Reshaping a nanobody against an AsnC family transcriptional regulator

The surface covered by this nanobody (VHH) was made of two helical stretches, nearby loops and a short strand on its target, an AsnC family transcriptional regulator from Celeribacter persicus. It offered a mixture of charged side chains, nonpolar groups and exposed backbone.

Target sequence: MTQSTYIRRLERLRKTGIVKTIREEVDWRALGYAVEVSLRITLDKTEPRAFDEFIASAREVPEVISIGTFLGRVDARLLVIARNMADYQRIYRDKILTLPHMTDIEALMQVATIKDSQSVPL

Starting nanobody sequence: QVQLVESGGGLVRTGGSLRLSCAASGSGLGTLQVKWYRQAPGLQREWIATIVPGDRVYYASSVEGRFTGSRENEETVYLYLNNLEPEDTAVYYCEVKDFEEKKSYWGQGTQVTVSS

Folding the sequences together gives this model.
């Protein structure tokens, strides 16, 4: 596959909405971030601006490298990186617990990545 | 464990102002979020403001621009009520949630009555 053919296929996926963004990934483990935690967040749905205000605040946290939103029991997921567990605890206390409109937080410590494919089966 | 007491309510004329306080004892407010609610007779409790640690406050649209929240110290937050209207008549409550214990703490409330 030529480079131009590859680029053209990626652009078509973006136009259809299947691929939302294309960006370089940073190897944060190589930069000294040894801890990765997935936080599952439930928001107070009786507050009409809960999603917008939560997301706006969460975007300001540098250690939050990914934010996903959902419709269901879990409303958002934050991917948090830290240098070690002590650093994670500080980030959690000082930057996560201060986010607005949360009713529940469930932390999932990532053990391993089994598959992380950027190639879709087309 | 946190015990909360609201105070500062009372009777005021339309256009008047009040300062409500939420005082914590026991472990104090610390870095906890403090939420203000109100409940008028026969209505469901309404969220009106959230004071997060630091200087950010979030407001319901019904009170934005008229009410101002602030954190006084680790044990006390305030809610300043300005330009009060009869529709603001309610019992005002503060709540603190402990995410590790999955537990909410509430005060007994303070009555605000706004006369025409």
């Amino acid at each position: 596959m030529t480079q131009s053919t590859y680029i053209r296929r990626l652009e078509r996926l973006r136009k259809t909405g299947i691929v939302k963004t294309i960006r370089e990934e940073v190897d944060w483990r190589a930069l000294g971030y040894a801890v990765e935690v997935s936080l599952r967040i439930t928001l107070d749905k009786t507050e009409p601006r809960a999603f917008d205000e939560f997301i706006a605040s969460a975007r300001e946290v540098p250690e939050v490298i990914s934010i996903g939103t959902f419709l269901g029991r879990v409303d958002a997921r934050l991917l948090v990186i830290a240098r070690n567990m002590a650093d994670y605890q500080r980030i959690y206390r000082d930057k996560i617990l201060t986010l607005p409109h949360m009713t529940d937080i469930e932390a999932l410590m990532q053990v391993a990545t089994i598959k992380d494919s950027q190639s879709v089966p087309l | 464990q946190v015990q909360l007491v609201e105070s500062g309510g009372g009777l005021v004329r339309t256009g008047g102002s009040l300062r409500l306080s939420c005082a914590a004892s026991g472990s104090g407010l610390g870095t906890l979020q403090v939420k203000w609610y109100r409940q008028a007779p026969g209505l469901q409790r309404e969220w009106i403001a959230t004071i997060v640690p630091g200087d950010r406050v979030y407001y319901a649209s019904s009170v934005e621009g008229r009410f101002t929240g602030s954190r006084e110290n680790e044990e006390t937050v305030y809610l300043y009520l300005n330009n009060l209207e009869p529709e603001d008549t309610a019992v005002y409550y503060c709540e603190v949630k402990d995410f590790e214990e999955k537990k909410s703490y509430w005060g007994q409330g303070t009555q605000v009555t706004v006369s025409s």

All structures and outcomes here were computed predictions, and none was measured in a laboratory. Numbering is sequential along each chain, without an antibody scheme.

At the start, the binder's Gln33 in CDR1 hydrogen-bonded to the backbone of target Leu97 and Leu99, and its framework Trp47 rested against target Glu47 and His101. CDR2 reached target Glu53, Ser57, Glu60, Thr98 and Pro100, while CDR3 covered the strand around target Asp104. Each candidate was made by mutating the baseline, the best binder so far, and was compared with it.

Predicted affinity following the first mutations, p.Pro53Lys + p.Phe99Tyr, turned out lower. Pro53 in CDR2 had leaned on target Thr98, and Phe99 in CDR3 had nestled against target Leu97, Met102, Thr103, Asp104 and Ile105. The candidate could not be placed reliably on the target. Adding a hydroxyl beside nonpolar residues or losing proline's rigidity might have been responsible, and the baseline stayed unchanged.

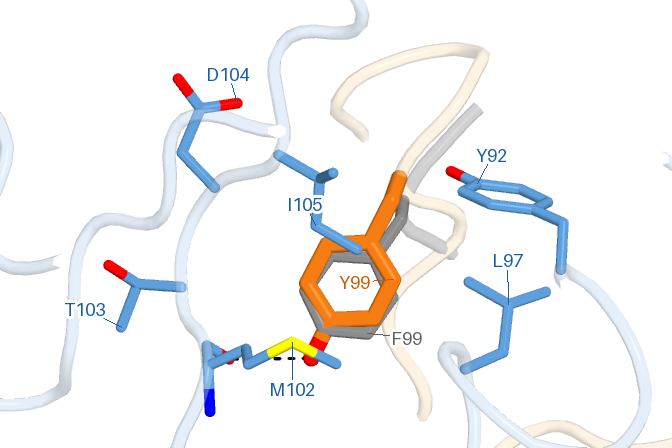
Binder p.Phe99Tyr, with the old side chain gray, the new one orange, and target Tyr92, Leu97 and Met102 to Ile105 blue. The close-ups each come from a single predicted structure, whose polar contacts are dashed; the text counts only contacts that most of the models share.

With p.Tyr58Trp + p.Lys97Arg in place, the target was predicted to be engaged better than by the baseline. In CDR2, Trp58 gave up tyrosine's hydrogen bond to target Ser57 but kept the packing against target Glu53 and Pro100, now with a broader ring. In CDR3, Arg97 retained lysine's contact with target Thr103 and added a hydrogen bond to its backbone, a natural role for a guanidinium group. Either mutation could have helped, and both were carried forward.

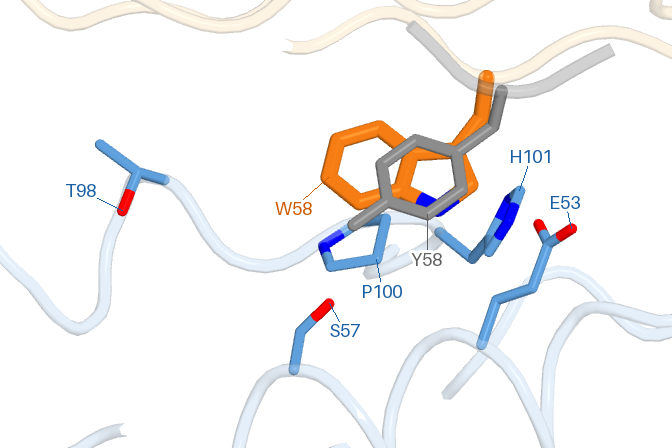
Binder p.Tyr58Trp with target Glu53, Ser57, Thr98, Pro100 and His101.

Introducing p.Gly54Asn + p.Glu100Asp gave an improvement in modelled binding. Gly54 in CDR2 had made no lasting contact, whereas Asn54 lay against target Thr98. In CDR3, Glu100 had only grazed target Tyr92, and Asp100 hydrogen-bonded to it, perhaps because the shorter side chain positioned its carboxylate better. Their separate effects were unknown, and both joined the baseline.

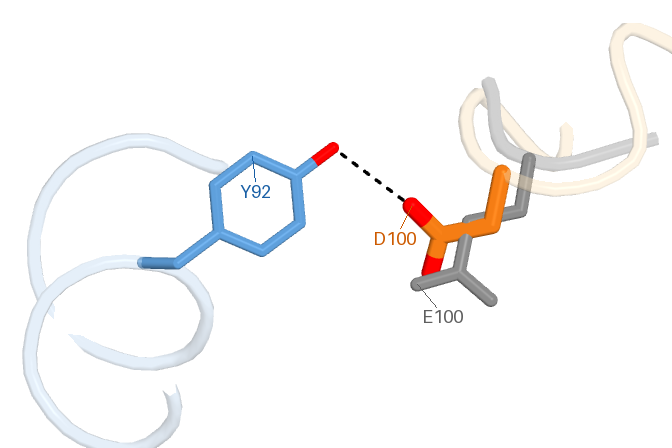
Binder p.Glu100Asp with target Tyr92.

Computed binding after p.Asn54Tyr + p.Asp100Lys was far worse than that of the baseline. Tyr54 still met target Thr98, but Lys100 lost the hydrogen bond to target Tyr92, and the binder's Lys102 lost its bond to the backbone of target Ile105. The charge reversal may have unsettled CDR3, although the bulky tyrosine could also have contributed. Neither was kept.

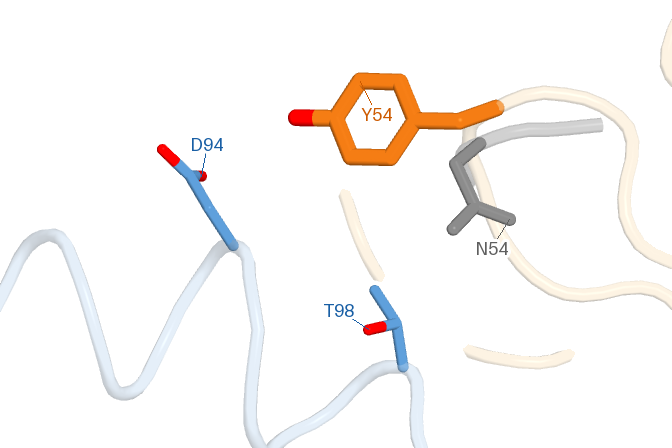
Binder p.Asn54Tyr with target Asp94 and Thr98.

Expected affinity following p.Lys35Ile + p.Phe99His turned out much lower, and the pair was dropped. Lys35 in CDR1 had donated a hydrogen bond to the backbone of target Met102, which an isoleucine side chain cannot do. Histidine offered a smaller, more polar ring to the patch around target Leu97 and Ile105. Both were plausible costs, but no dependable model of the complex emerged to distinguish them.

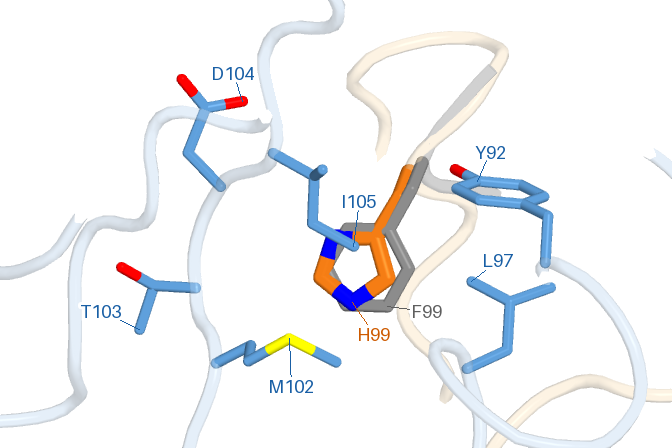
Binder p.Phe99His with target Tyr92, Leu97 and Met102 to Ile105.

With p.Asn54Ser + p.Lys102Leu in place, predicted engagement of the target fell far below the baseline's. Lys102 in CDR3 had formed a salt bridge with target Asp104 and a hydrogen bond to the backbone of target Ile105. Leucine, lacking the charged amine, merely brushed those residues, while the smaller Ser54 hardly reached target Thr98. Contacts thinned at both sites, and the candidate was discarded.

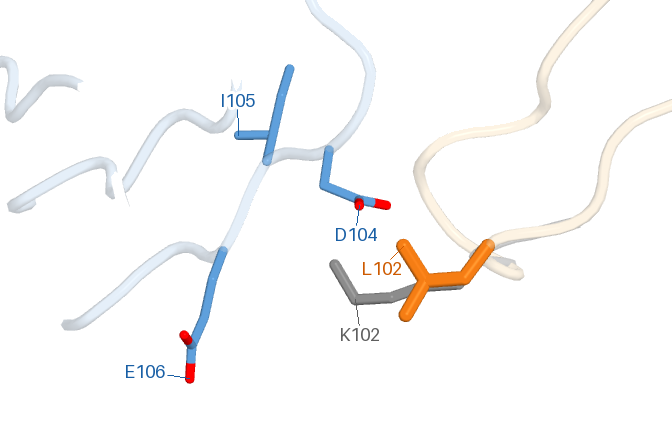
Binder p.Lys102Leu with target Asp104, Ile105 and Glu106.

Introducing p.Tyr59Phe + p.Arg97Val brought a decline in computed binding. Position 59 in CDR2 bonded to target Arg49 through its own backbone, so phenylalanine preserved that link. Val97, however, lost arginine's hydrogen bond to the backbone of target Thr103 and the salt bridge it made in this baseline with target Asp104. The short, nonpolar valine therefore seemed the likelier cause, and neither mutation went forward.

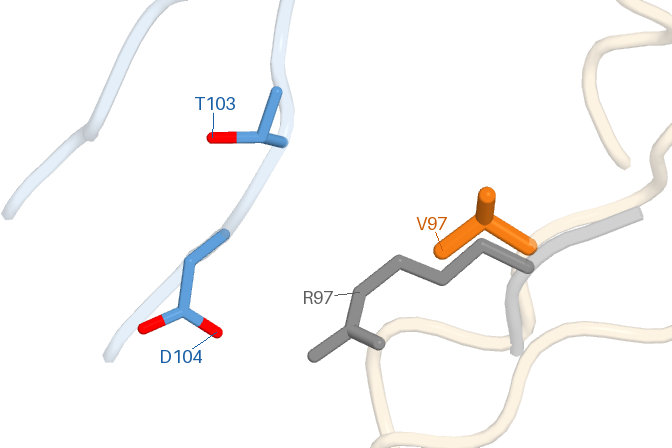
Binder p.Arg97Val with target Thr103 and Asp104.

Modelled binding after p.Val52Thr was about on par with that of the baseline. Val52 in CDR2 had sat against target Thr98, and the similarly shaped but more polar threonine made only glancing contact. This suggested some tolerance at the position, though valine was retained.

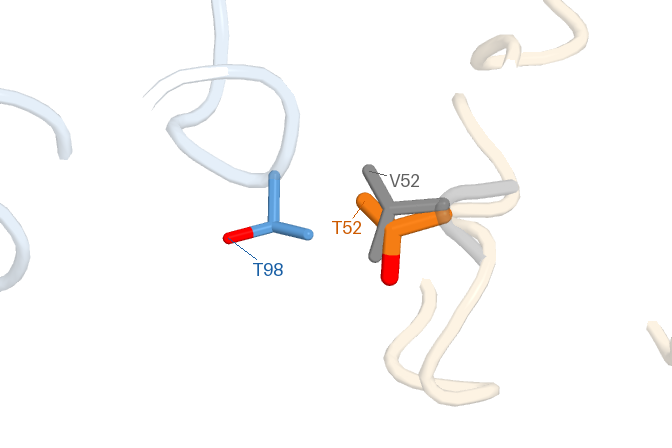
Binder p.Val52Thr with target Thr98.

Predicted affinity following p.Tyr59Trp + p.Phe99Pro turned out far lower. Tyr59 had made its backbone bond to target Arg49 and Phe99 had covered the target strand, but the new binding arrangement was uncertain. Proline removed the aromatic ring and restricted the CDR3 backbone, a plausible penalty, though the larger Trp59 could not be cleared of blame. The baseline stood.

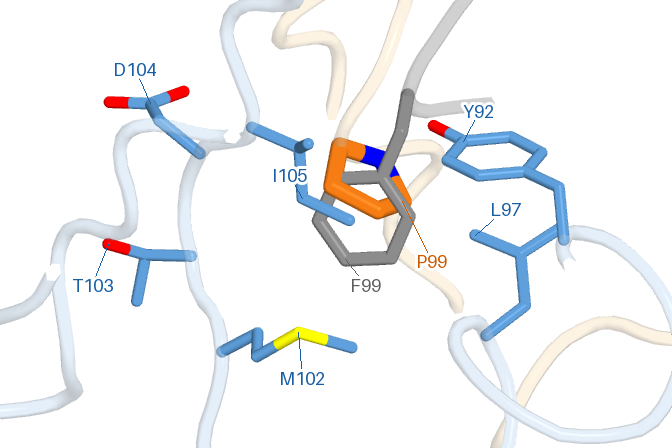
Binder p.Phe99Pro with target Tyr92, Leu97 and Met102 to Ile105.

With p.Asp100Asn + p.Lys102Gln in place, the target was expected to be engaged about as well as by the baseline. Asn100 only skimmed target Tyr92, and Gln102 traded lysine's salt bridge and hydrogen bond for faint contact with target Asp104. Meanwhile, the binder's Pro53 gained packing against target Leu97, which may have compensated. The pair was not adopted, but it showed that those polar bonds were dispensable in this combination.

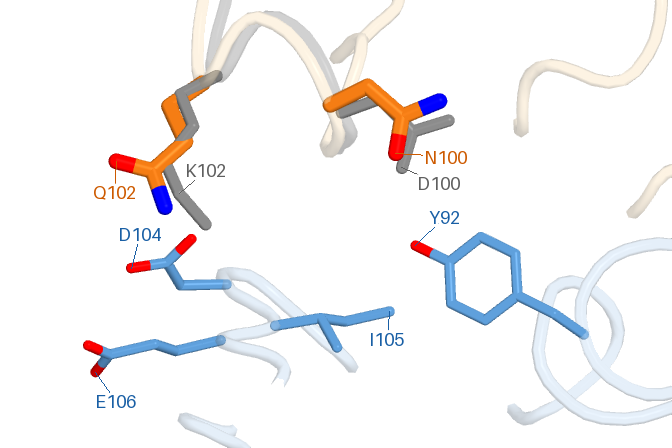
Binder p.Asp100Asn + p.Lys102Gln with target Tyr92, Asp104, Ile105 and Glu106.

Introducing p.Thr31Asp + p.Phe99Met led to a decline in predicted binding. In CDR1, Asp31 kept threonine's packing against target Arg93 and added a salt bridge to it, while Met99 touched the same target residues as phenylalanine. The contacts did not explain the decline, although a flexible chain may have filled the site less well than a flat ring. Both were set aside.

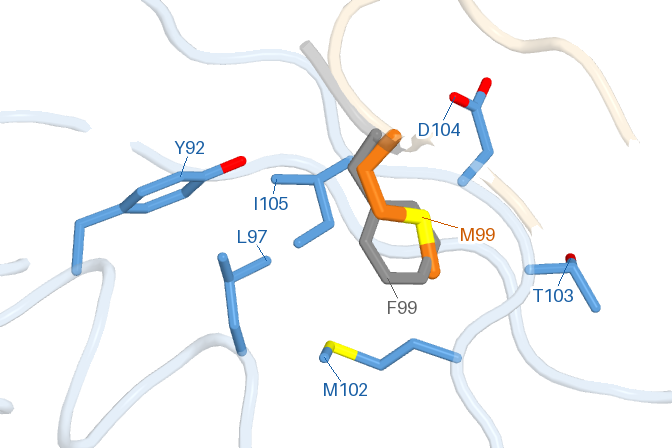
Binder p.Phe99Met with target Tyr92, Leu97 and Met102 to Ile105.

Computed binding after p.Gln33Ser + p.Lys102Tyr was much worse than that of the baseline, which was retained. Serine may have been too short to replace Gln33 against target Leu97 and Leu99, and tyrosine lacked the charge that had paired Lys102 with target Asp104. These remained guesses, since the candidate had no trustworthy placement on the target.

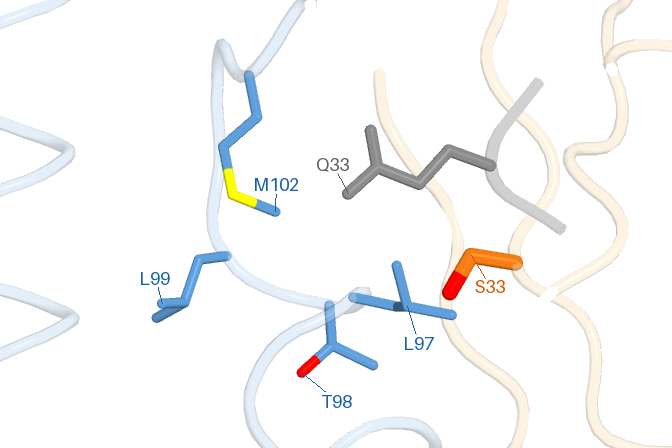
Binder p.Gln33Ser with target Leu97, Thr98, Leu99 and Met102.

Modelled affinity following p.Thr31Arg turned out higher. Like threonine, Arg31 lay against target Arg93, but it also formed a salt bridge with neighbouring target Asp94, and the binder's Pro53 settled against target Leu97. These gains apparently outweighed the cost of bringing two positive charges close together. As the only mutation, Arg31 could be credited with the improvement, and it entered the baseline.

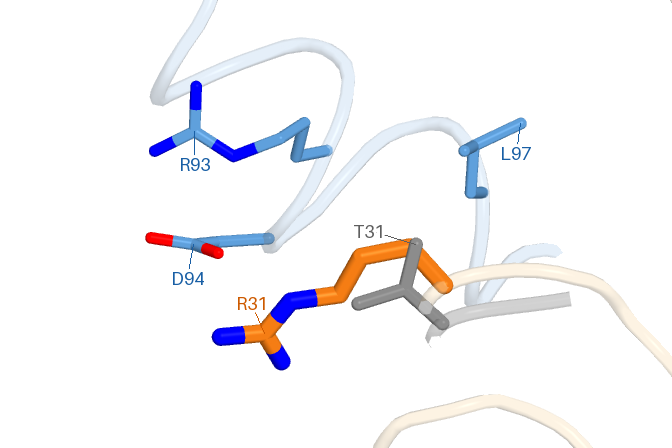
Binder p.Thr31Arg with target Arg93, Asp94 and Leu97.

With p.Asn54Leu + p.Trp58Ala in place, the target was predicted to be engaged far worse than by the baseline. Asn54 had touched target Thr98, and Trp58 had spanned target Glu53 and Pro100. The new complex was too uncertain to read, but cutting an indole back to a methyl group probably removed substantial packing. Leucine's share was unknown, and both were rejected.

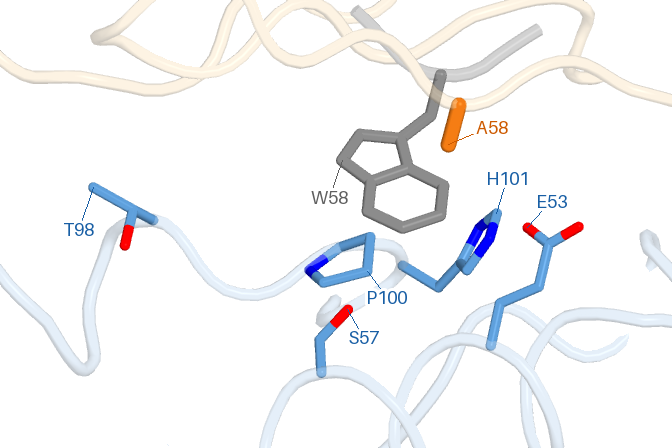
Binder p.Trp58Ala with target Glu53, Ser57, Thr98, Pro100 and His101.

Introducing p.Gln33Pro produced no clear shift in expected binding. Proline replaced glutamine's hydrogen bonds to the target backbone with packing against target Leu97. The binder's Arg31 lost both its packing and its like-charge encounter with target Arg93, and its Arg97 lost the salt bridge to target Asp104. Gains and losses may have balanced, and Gln33 stayed.

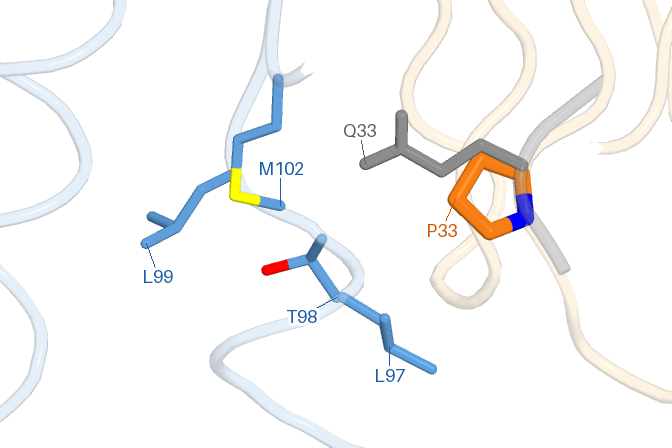
Binder p.Gln33Pro with target Leu97, Thr98, Leu99 and Met102.

Predicted binding after p.Gly30Ala + p.Leu32Tyr was better than that of the baseline. Neither CDR1 position contacted the target consistently before or after, and the binder's Asp100 lost its hydrogen bond to target Tyr92, so the contacts did not account for the gain. The mutations might have steadied the loop, since alanine allows fewer backbone shapes than glycine. Both were kept.

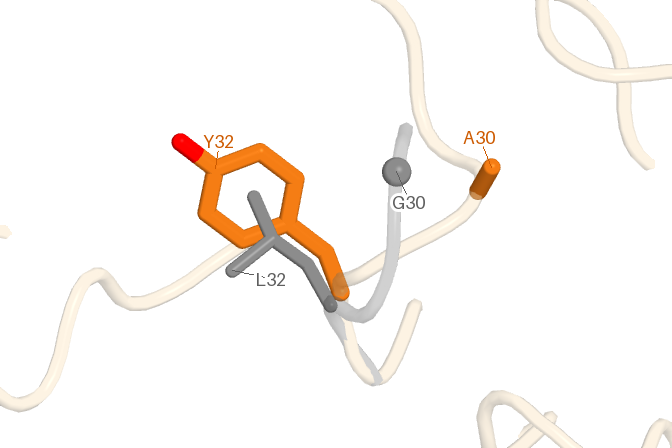
Binder p.Gly30Ala + p.Leu32Tyr, with no target residue near enough to be drawn.

That candidate was the best overall, with a confidently modelled interface and far better predicted binding than the start. It carried p.Gly30Ala + p.Thr31Arg + p.Leu32Tyr + p.Gly54Asn + p.Tyr58Trp + p.Lys97Arg + p.Glu100Asp.

Final nanobody sequence: QVQLVESGGGLVRTGGSLRLSCAASGSGLARYQVKWYRQAPGLQREWIATIVPNDRVWYASSVEGRFTGSRENEETVYLYLNNLEPEDTAVYYCEVRDFDEKKSYWGQGTQVTVSS

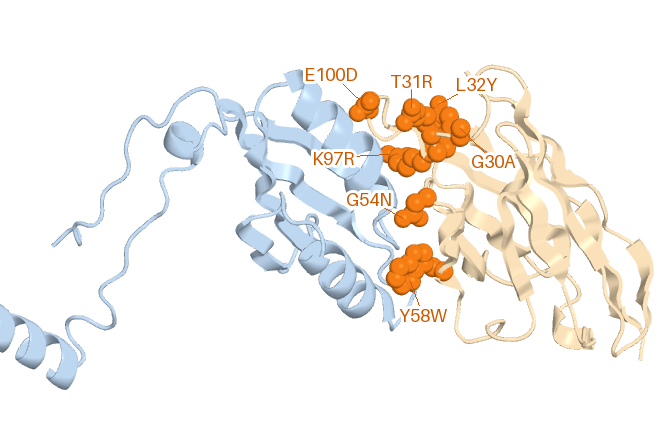
The whole final complex, with the target pale blue, the binder pale orange and side chains that differ from the start as orange spheres.

Taken together, the predictions favored aromatic packing supported by long, positively charged side chains. The binder's Phe99 covered target Leu97 and Met102 to Ile105, its Trp58 covered target Glu53 and Pro100, and its Trp47 met target Glu47 and His101. Binder Arg97 and Lys102 paired with target Asp104 and bonded to the strand's backbone, while binder Arg31, the only individually demonstrated gain, reached target Asp94. Further links ran from binder Lys35 to the backbone of target Met102, and from binder Tyr59 and Glu64 to target Arg49.

Around that core, the predictions favored binder Asn54 together with Asp100, and Ala30 together with Tyr32. They tolerated proline at binder position 33, threonine at 52, and neutral amides at 100 and 102 in combination. They argued against replacing Phe99, shrinking Trp58, placing nonpolar or aromatic residues at 102, putting short nonpolar ones at 35 or 97, and reversing the charge at 100, although each of these warnings came from paired mutations.